Biochemist: The target is a beta-ketoacyl synthase N-terminal domain-containing protein from Streptomycetaceae: MTPHLPTPDAPPDRATVAEPYLLAHGRWTADGDGPPPAVAGFTGSPFNPSIALAAERCLRQHLRGPLADDGPVVAVVLVSVTGDLDTDRVVAEALDTGRRVPPLLFFQSNPNAVLGHIAARWKLRGPVISLGAGHGAPSATAAALLDDGEAELVLLLTAEPGVSTASLYTHAHPENGTAFS

The starting nanobody, numbered sequentially, is: QVQLVESGGGLVQAGDSLRLACAASGITVFTYSMGWFRQAPGKEREYIARIYGGTSSAYYADSVKGRYTISRDNAKNTAYLQMNSLKPEDTANYYCAADKYYGSGRRPSDYDYWGQGTQVTVSS

Structure prediction before any mutation:
Amino acid sequence: MTPHLPTPDAPPDRATVAEPYLLAHGRWTADGDGPPPAVAGFTGSPFNPSIALAAERCLRQHLRGPLADDGPVVAVVLVSVTGDLDTDRVVAEALDTGRRVPPLLFFQSNPNAVLGHIAARWKLRGPVISLGAGHGAPSATAAALLDDGEAELVLLLTAEPGVSTASLYTHAHPENGTAFS
Amino acid sequence: QVQLVESGGGLVQAGDSLRLACAASGITVFTYSMGWFRQAPGKEREYIARIYGGTSSAYYADSVKGRYTISRDNAKNTAYLQMNSLKPEDTANYYCAADKYYGSGRRPSDYDYWGQGTQVTVSS
Repeated sequence: MTPHLPTPDAPPDRATVAEPYLLAHGRWTADGDGPPPAVAGFTGSPFNPSIALAAERCLRQHLRGPLADDGPVVAVVLVSVTGDLDTDRVVAEALDTGRRVPPLLFFQSNPNAVLGHIAARWKLRGPVISLGAGHGAPSATAAALLDDGEAELVLLLTAEPGVSTASLYTHAHPENGTAFS
Repeated sequence: QVQLVESGGGLVQAGDSLRLACAASGITVFTYSMGWFRQAPGKEREYIARIYGGTSSAYYADSVKGRYTISRDNAKNTAYLQMNSLKPEDTANYYCAADKYYGSGRRPSDYDYWGQGTQVTVSS
């Protein structure tokens, strides 16, 4: 429940929140696409490569290549409730049996690793954030980053078993505000 | 079919201000990066200003920095160039352009759509 400061004339107490504007969307599905292309440093699971493919499909709609140094600041946010279950299982089994965990598997179980790959590939200069679960819609996270001035665009990634998505957001449509964007 | 139509040009005196408008159809100025270029007789088309799609971030050529302001009005689907402290060397045909992409947008070849131009003449 978002806190609401009452006003004398406010009939419903839940104000309409301006949604950030969706510029582009990209998607990978296990059923529709099959295995995603390999990404160096990410093996044994489609989790991280599928996120990278969704990001590629999204960003190519508005980026021809890496951003210039004076381009917009783009934050990268991953929301995944389940995480990389296949890699997590391999790591857990190795720990339970006393076997050494290969360092690369430990690296790729960190969700920030693929986000760093995407940010480097496209020269995205904003914050890089990974979230397990959140309150409200994933677009509310994008809105918050845009509103606090940490980013001019937000690449919002979601990843769950068999589905990875990417959405590129900018500020809410100006007709709901008072200033040009 | 995309169309950009510039207006607001004319004859002014040095020191005056002028506001150019670029009315768009077939695209939205909210999501497109909009740019202004100018071309004086016998010269190449010169980059002036750019505002990135979906943002308020604007960038200017050094020759106009501090004197010109690029903006957009999303309700009218129109981009603007406010030109202050005009000088005779600002005399040119001014062109509006639109670019779907988030590249730097300094070159005419970076833009997909162009207007026909509006003439600005600054007398001394």

Structural biologist: Every structure and outcome here comes from computation rather than measurement.

Biochemist: Does S56G make the binder less sticky toward the target?

Structural biologist: Yes, far less sticky, by prediction. The binder's Ser56, in CDR2, only grazes target Ser181, and with glycine no reliable complex emerges. That faint contact hardly explains it; perhaps glycine loosens the loop. The starting sequence remains the reference.

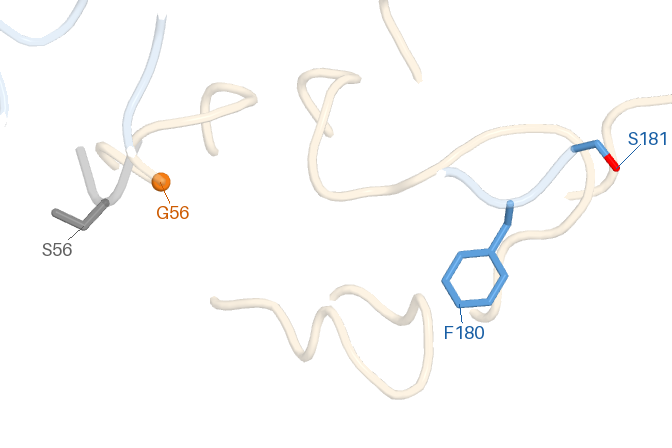
S56G near target Phe180 and Ser181, with the old side chain gray, the new one orange and target residues blue. Throughout, dashed lines are the polar contacts of just the one model drawn; the text counts only contacts that most of the models share.

Biochemist: How would you rate S57L with Y102H?

Structural biologist: Harmful, in the model. In CDR2, Leu57 trades a hydrogen bond to target Glu152 for contact with Gly71 and Pro72. In CDR3, Tyr102 nestles among target Leu23, Leu63, Pro72 and Leu153 and pairs backbones with His62; histidine keeps only glancing contacts, and the binder shifts. I suspect the lost hydrophobic packing, though neither substitution is isolated.

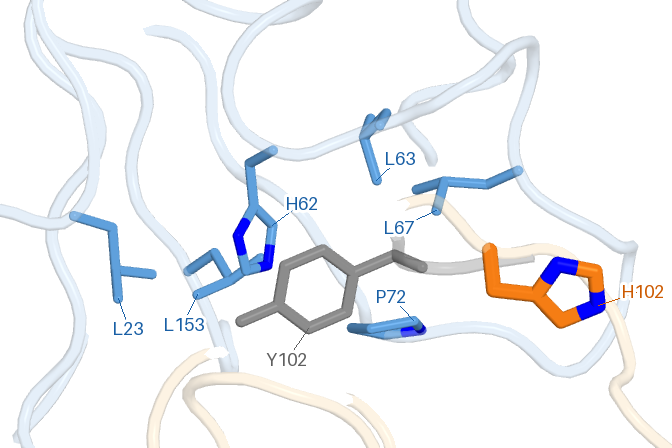
Y102H among target Leu23, His62, Leu63, Pro72 and Leu153.

Biochemist: Is T31R with K100R neutral for binding?

Structural biologist: No, it's predicted to be severely detrimental. CDR1's Thr31 rests against target Tyr21 and Leu23, while CDR3's Lys100 lies against target His62 and hydrogen-bonds to it through the backbone. With both arginines, the model finds no convincing placement. Either could be too bulky.

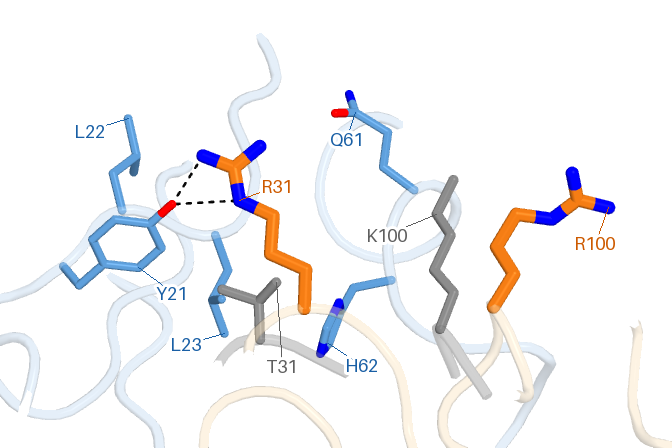
T31R and K100R near target Tyr21, Leu23 and His62.

Biochemist: Is the binder improved by S57W with R106S?

Structural biologist: It appears not; predicted binding worsens. Trp57 lies against target Gly71, Pro72 and Glu152 but drops serine's hydrogen bond. Target Asp70 loses both its salt bridge with CDR3's Arg106 and its backbone hydrogen bond with binder Tyr59. The added packing may not repay those polar losses.

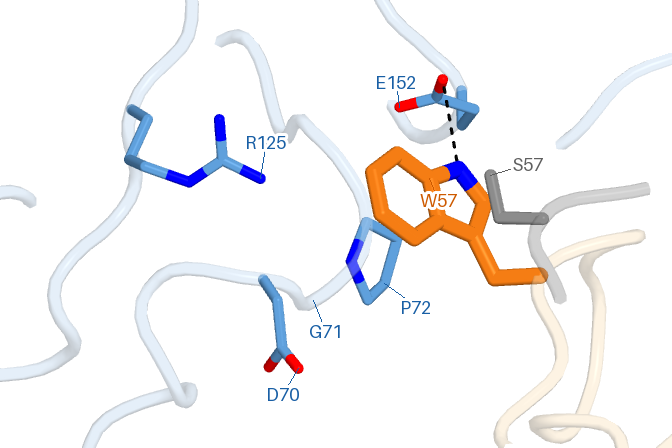
S57W beside target Gly71, Pro72 and Glu152.

Biochemist: Which way does affinity move with S57D alone?

Structural biologist: Sharply downward, as computed, with no dependable binding arrangement. Aspartate puts a negative charge where serine hydrogen-bonds to target Glu152, so repulsion is the likely cause.

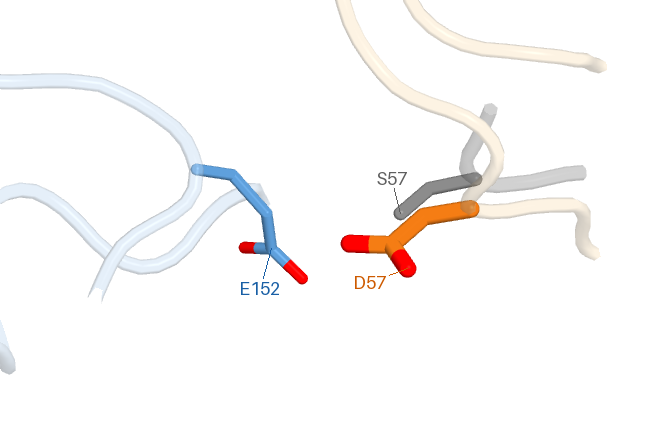
S57D beside target Glu152.

Biochemist: Is the binder less sticky with G103S?

Structural biologist: No, it's predicted to be stickier, and this design becomes the reference. CDR3's Gly103 has no lasting target contact, and serine just brushes target Arg64. That seems too little to explain the gain; serine may steady the loop beside the binder's Tyr102.

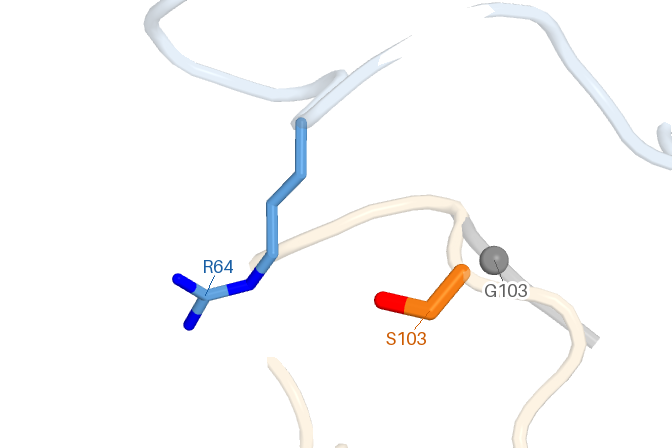
G103S near target Arg64.

Biochemist: What's your rating of I27L with F30D, both in CDR1?

Structural biologist: Very harmful, most likely: the modelled complex becomes unreliable. Binder Ile27 makes no steady contact, but Phe30 sits against target Tyr21, Thr170, His173 and Pro174. A small, charged aspartate probably suits that ring-rich surface poorly, although Leu27 could contribute.

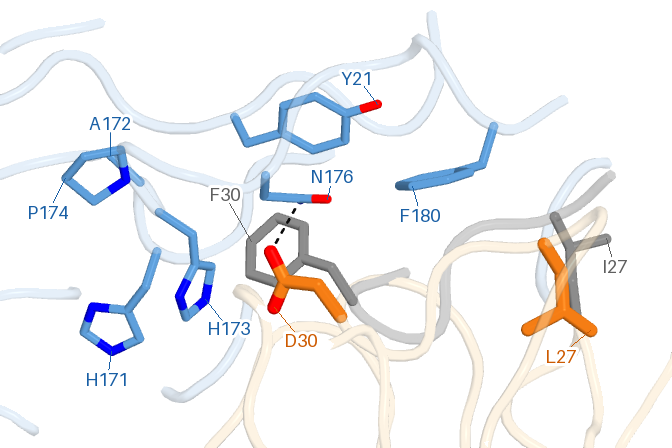
F30D and I27L, with target Tyr21, His173 and Pro174.

Biochemist: Is F30W a neutral change?

Structural biologist: No, it's detrimental in the prediction. Tryptophan keeps target His173 and Pro174 and reaches His171 and Ala172, but leaves Tyr21 and Thr170. Being aromatic seems insufficient; phenylalanine's size and shape apparently fit better.

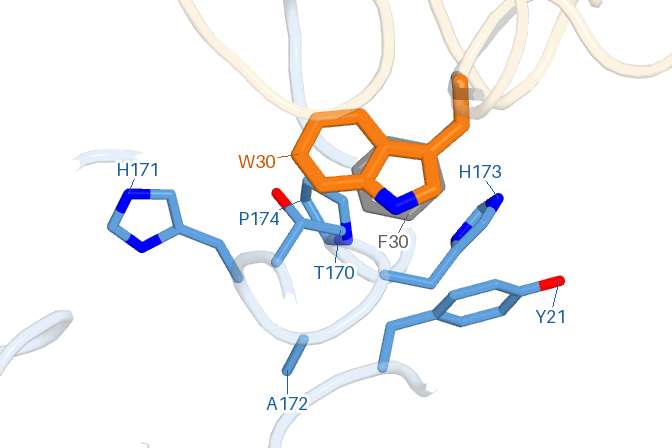
F30W between target Tyr21 and the stretch from Thr170 to Pro174.

Biochemist: Does T28W with G54H improve the binder?

Structural biologist: It appears not; computed binding worsens greatly. CDR1's Thr28 has no stable contact, and tryptophan merely skims target Tyr21. CDR2's Gly54 makes a backbone hydrogen bond to target Thr170, which histidine replaces with packing against Thr170 and His171. The binder moves, and its Arg50 and Asp99 gain salt bridges to target Asp70 and Arg64. New contacts evidently don't guarantee a better fit.

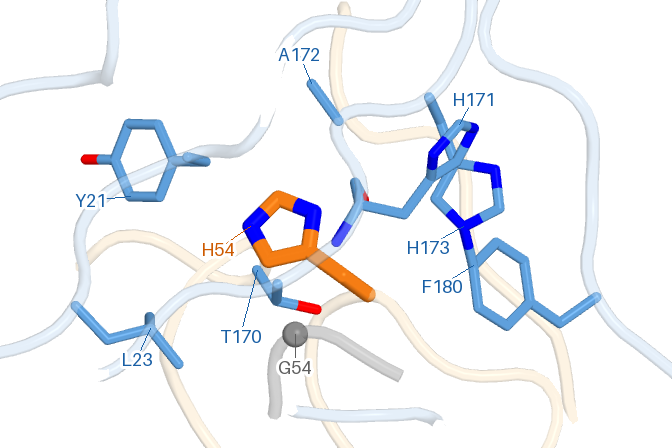
G54H near target Thr170 and His171, with the old binder laid onto the new pose.

Biochemist: Where does affinity go with F30R and G54Y?

Structural biologist: Steeply downward, by prediction, leaving no trustworthy pose. The binder swaps Phe30's ring for a flexible, charged chain and adds bulk where Gly54 meets target Thr170. Either might disrupt this patch.

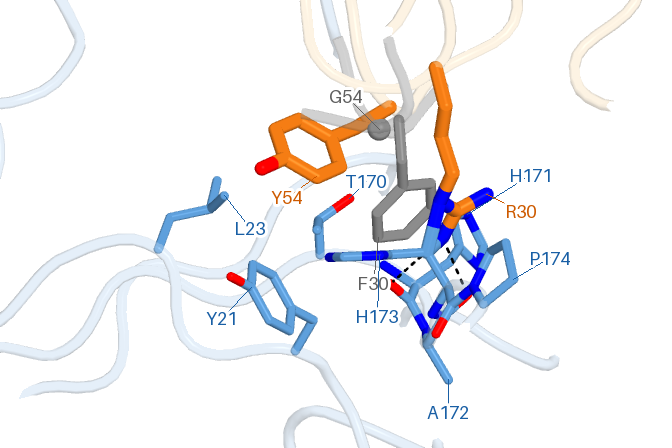
F30R and G54Y near target Tyr21, Thr170 and Pro174.

Biochemist: Do G54Q and R106G make it less sticky?

Structural biologist: No, about equally sticky in the model, so the reference stands. Gln54 touches target His171 instead of bonding to Thr170, and Gly106 gives up the bridge to target Asp70. The binder resettles, its Tyr52 hydrogen-bonding to Asp70 and its Thr55 meeting target Pro72 and Leu153. That may compensate, so neither original residue looks indispensable.

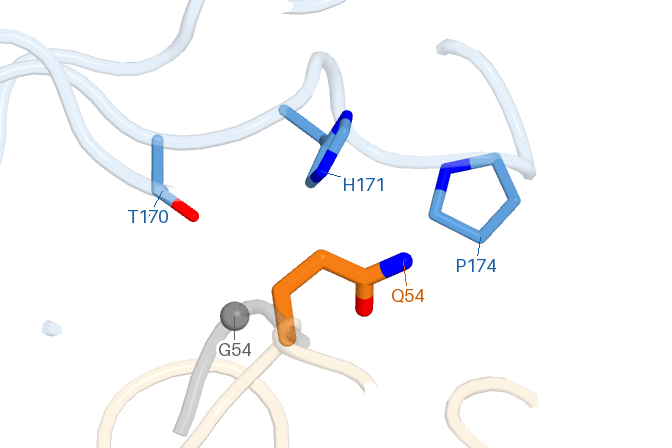
G54Q near target Thr170, His171 and Pro174.

Biochemist: How do you rate D99T with R107S, both in CDR3?

Structural biologist: Beneficial, the prediction says, and both enter the reference. Neither position holds a target contact before or after, but the pose shifts and binder Arg50 forms a salt bridge with target Asp70. The effect is presumably indirect, perhaps through loop shape, and I can't credit either substitution alone.

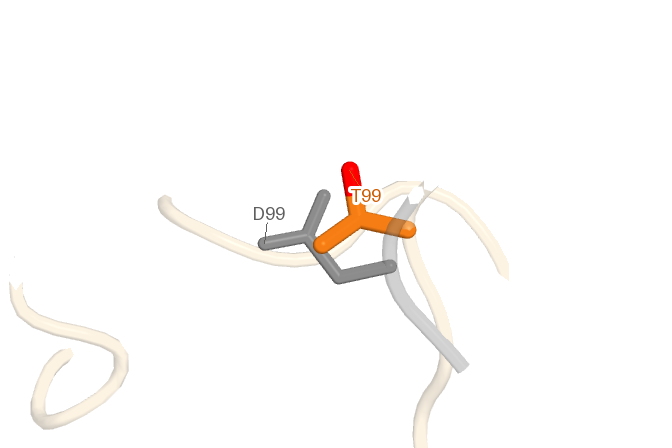
D99T, with no target residue close enough to be drawn.

Biochemist: Is Y102N neutral?

Structural biologist: No, it's expected to weaken binding. Asparagine retains the backbone pairing with target His62 and adds a hydrogen bond to it, but abandons Leu23, Leu63, Pro72 and Leu153. The binder shifts, and its Lys100 loses His62. Extra polar bonding apparently can't replace a large ring in this hydrophobic site.

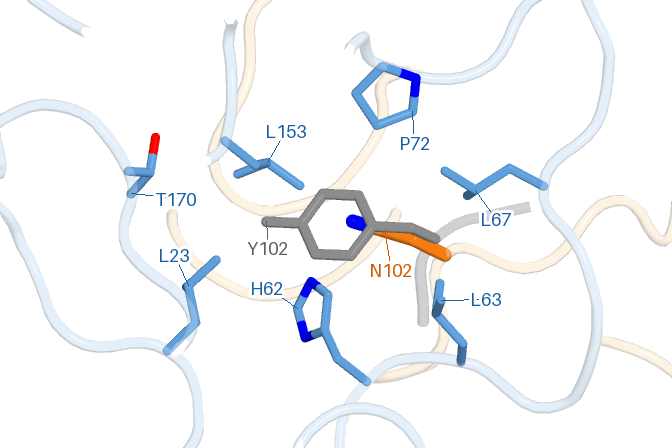
Y102N among target Leu23, His62, Leu63, Pro72 and Leu153.

Biochemist: Is Y52S with D112G an improvement?

Structural biologist: It appears not; predicted binding falls drastically, with no credible docking. CDR2's Tyr52 covers target Gly71 and Pro72, and CDR3's Asp112 forms a salt bridge with target Arg64. Serine lacks the ring and glycine the charge, but their shares of the loss can't be separated.

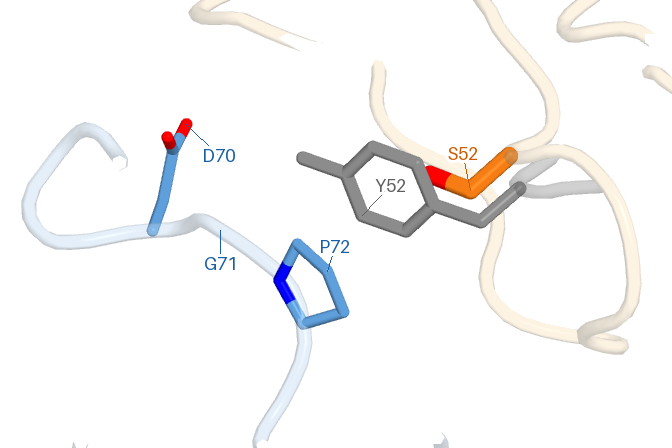
Y52S beside target Asp70, Gly71 and Pro72.

Biochemist: Which direction does affinity take with Y101M?

Structural biologist: Computed affinity stays about level, and the reference keeps tyrosine. Both side chains, at this CDR3 position, lie along target Gln61, His62, Leu63 and Arg64. Covering that stretch seems to matter more than being aromatic.

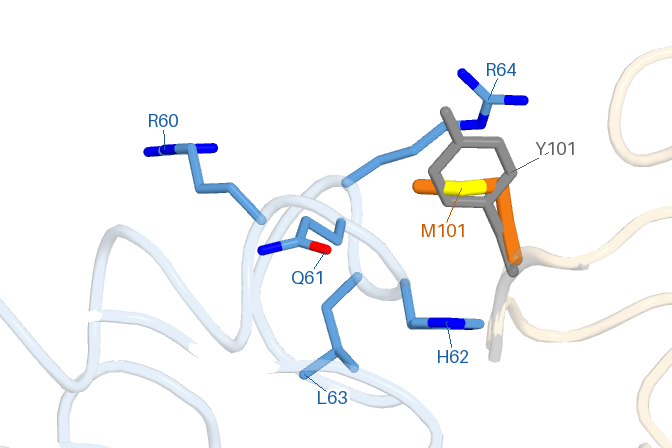
Y101M along target Gln61 to Arg64.

Biochemist: Does S57L with A58T, in CDR2, reduce stickiness?

Structural biologist: No, the binder is modelled as stickier, giving a new reference. Leu57 loses the hydrogen bond to target Glu152 and lightly touches Asp70, Gly71 and Pro72; position 58 makes no steady contact either way. The contacts don't explain the gain. Leucine's acceptance here does point to Y102H as the earlier pair's problem, though the background differs.

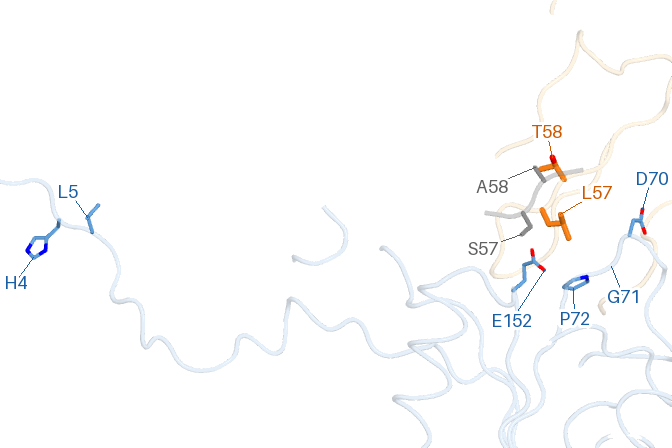
S57L and A58T near target Asp70, Gly71, Pro72 and Glu152.

Biochemist: And your rating of F30M with G54A?

Structural biologist: Strongly harmful, by prediction. Ala54 preserves the backbone bond to target Thr170, but Met30 keeps only Tyr21, losing Ala172, His173 and Pro174. As the binder shifts, its framework Asn74 leaves target Pro174 and its Tyr102 leaves Leu23. The missing ring is my main suspect, without clearing alanine.

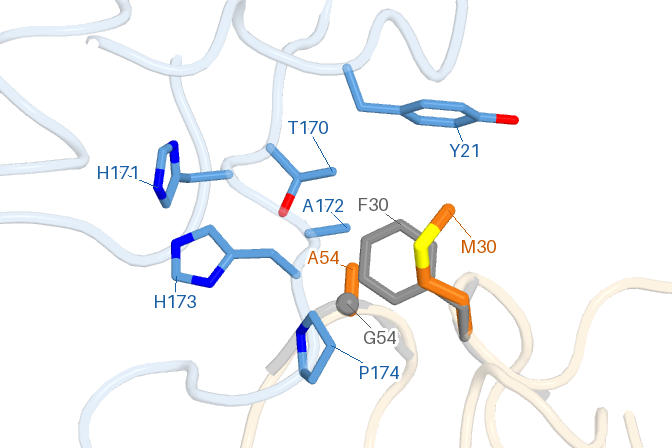
F30M and G54A near target Tyr21 and Thr170 to Pro174.

Biochemist: Which design comes out best overall?

Structural biologist: The one carrying S57L, A58T, D99T, G103S and R107S, with a confidently modelled interface and far better predicted binding than the start: QVQLVESGGGLVQAGDSLRLACAASGITVFTYSMGWFRQAPGKEREYIARIYGGTSLTYYADSVKGRYTISRDNAKNTAYLQMNSLKPEDTANYYCAATKYYSSGRSPSDYDYWGQGTQVTVSS

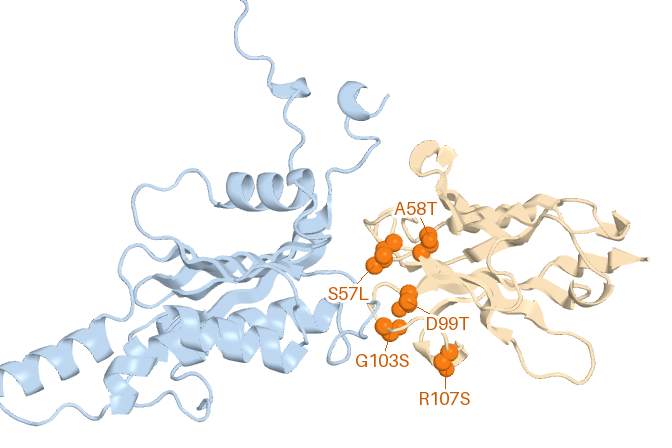
The final complex, target pale blue and binder pale orange, with side chains that differ from the start as orange spheres.

Biochemist: So what does this target want from a binder?

Structural biologist: The predictions favor phenylalanine at binder position 30, spanning target Tyr21, His173 and Pro174, and tyrosine at 102, filling the hydrophobic site while pairing backbones with target His62. Position 101 accepts tyrosine or methionine. The best design also keeps Thr31 against target Tyr21 and Leu23, Lys100 at His62, Tyr52 over Pro72 and Gly54 bonded to Thr170, though these are only ever changed in pairs. Complementary charges complete the interface: binder Arg50 and Arg106 meet target Asp70, and Asp112 meets Arg64.

The predictions argue against glycine at binder position 56, a negative charge at 57 near target Glu152, tryptophan at 30 and smaller polar residues at 102. They favor preserving the aromatic contacts while adjusting nearby loop positions that make little direct contact.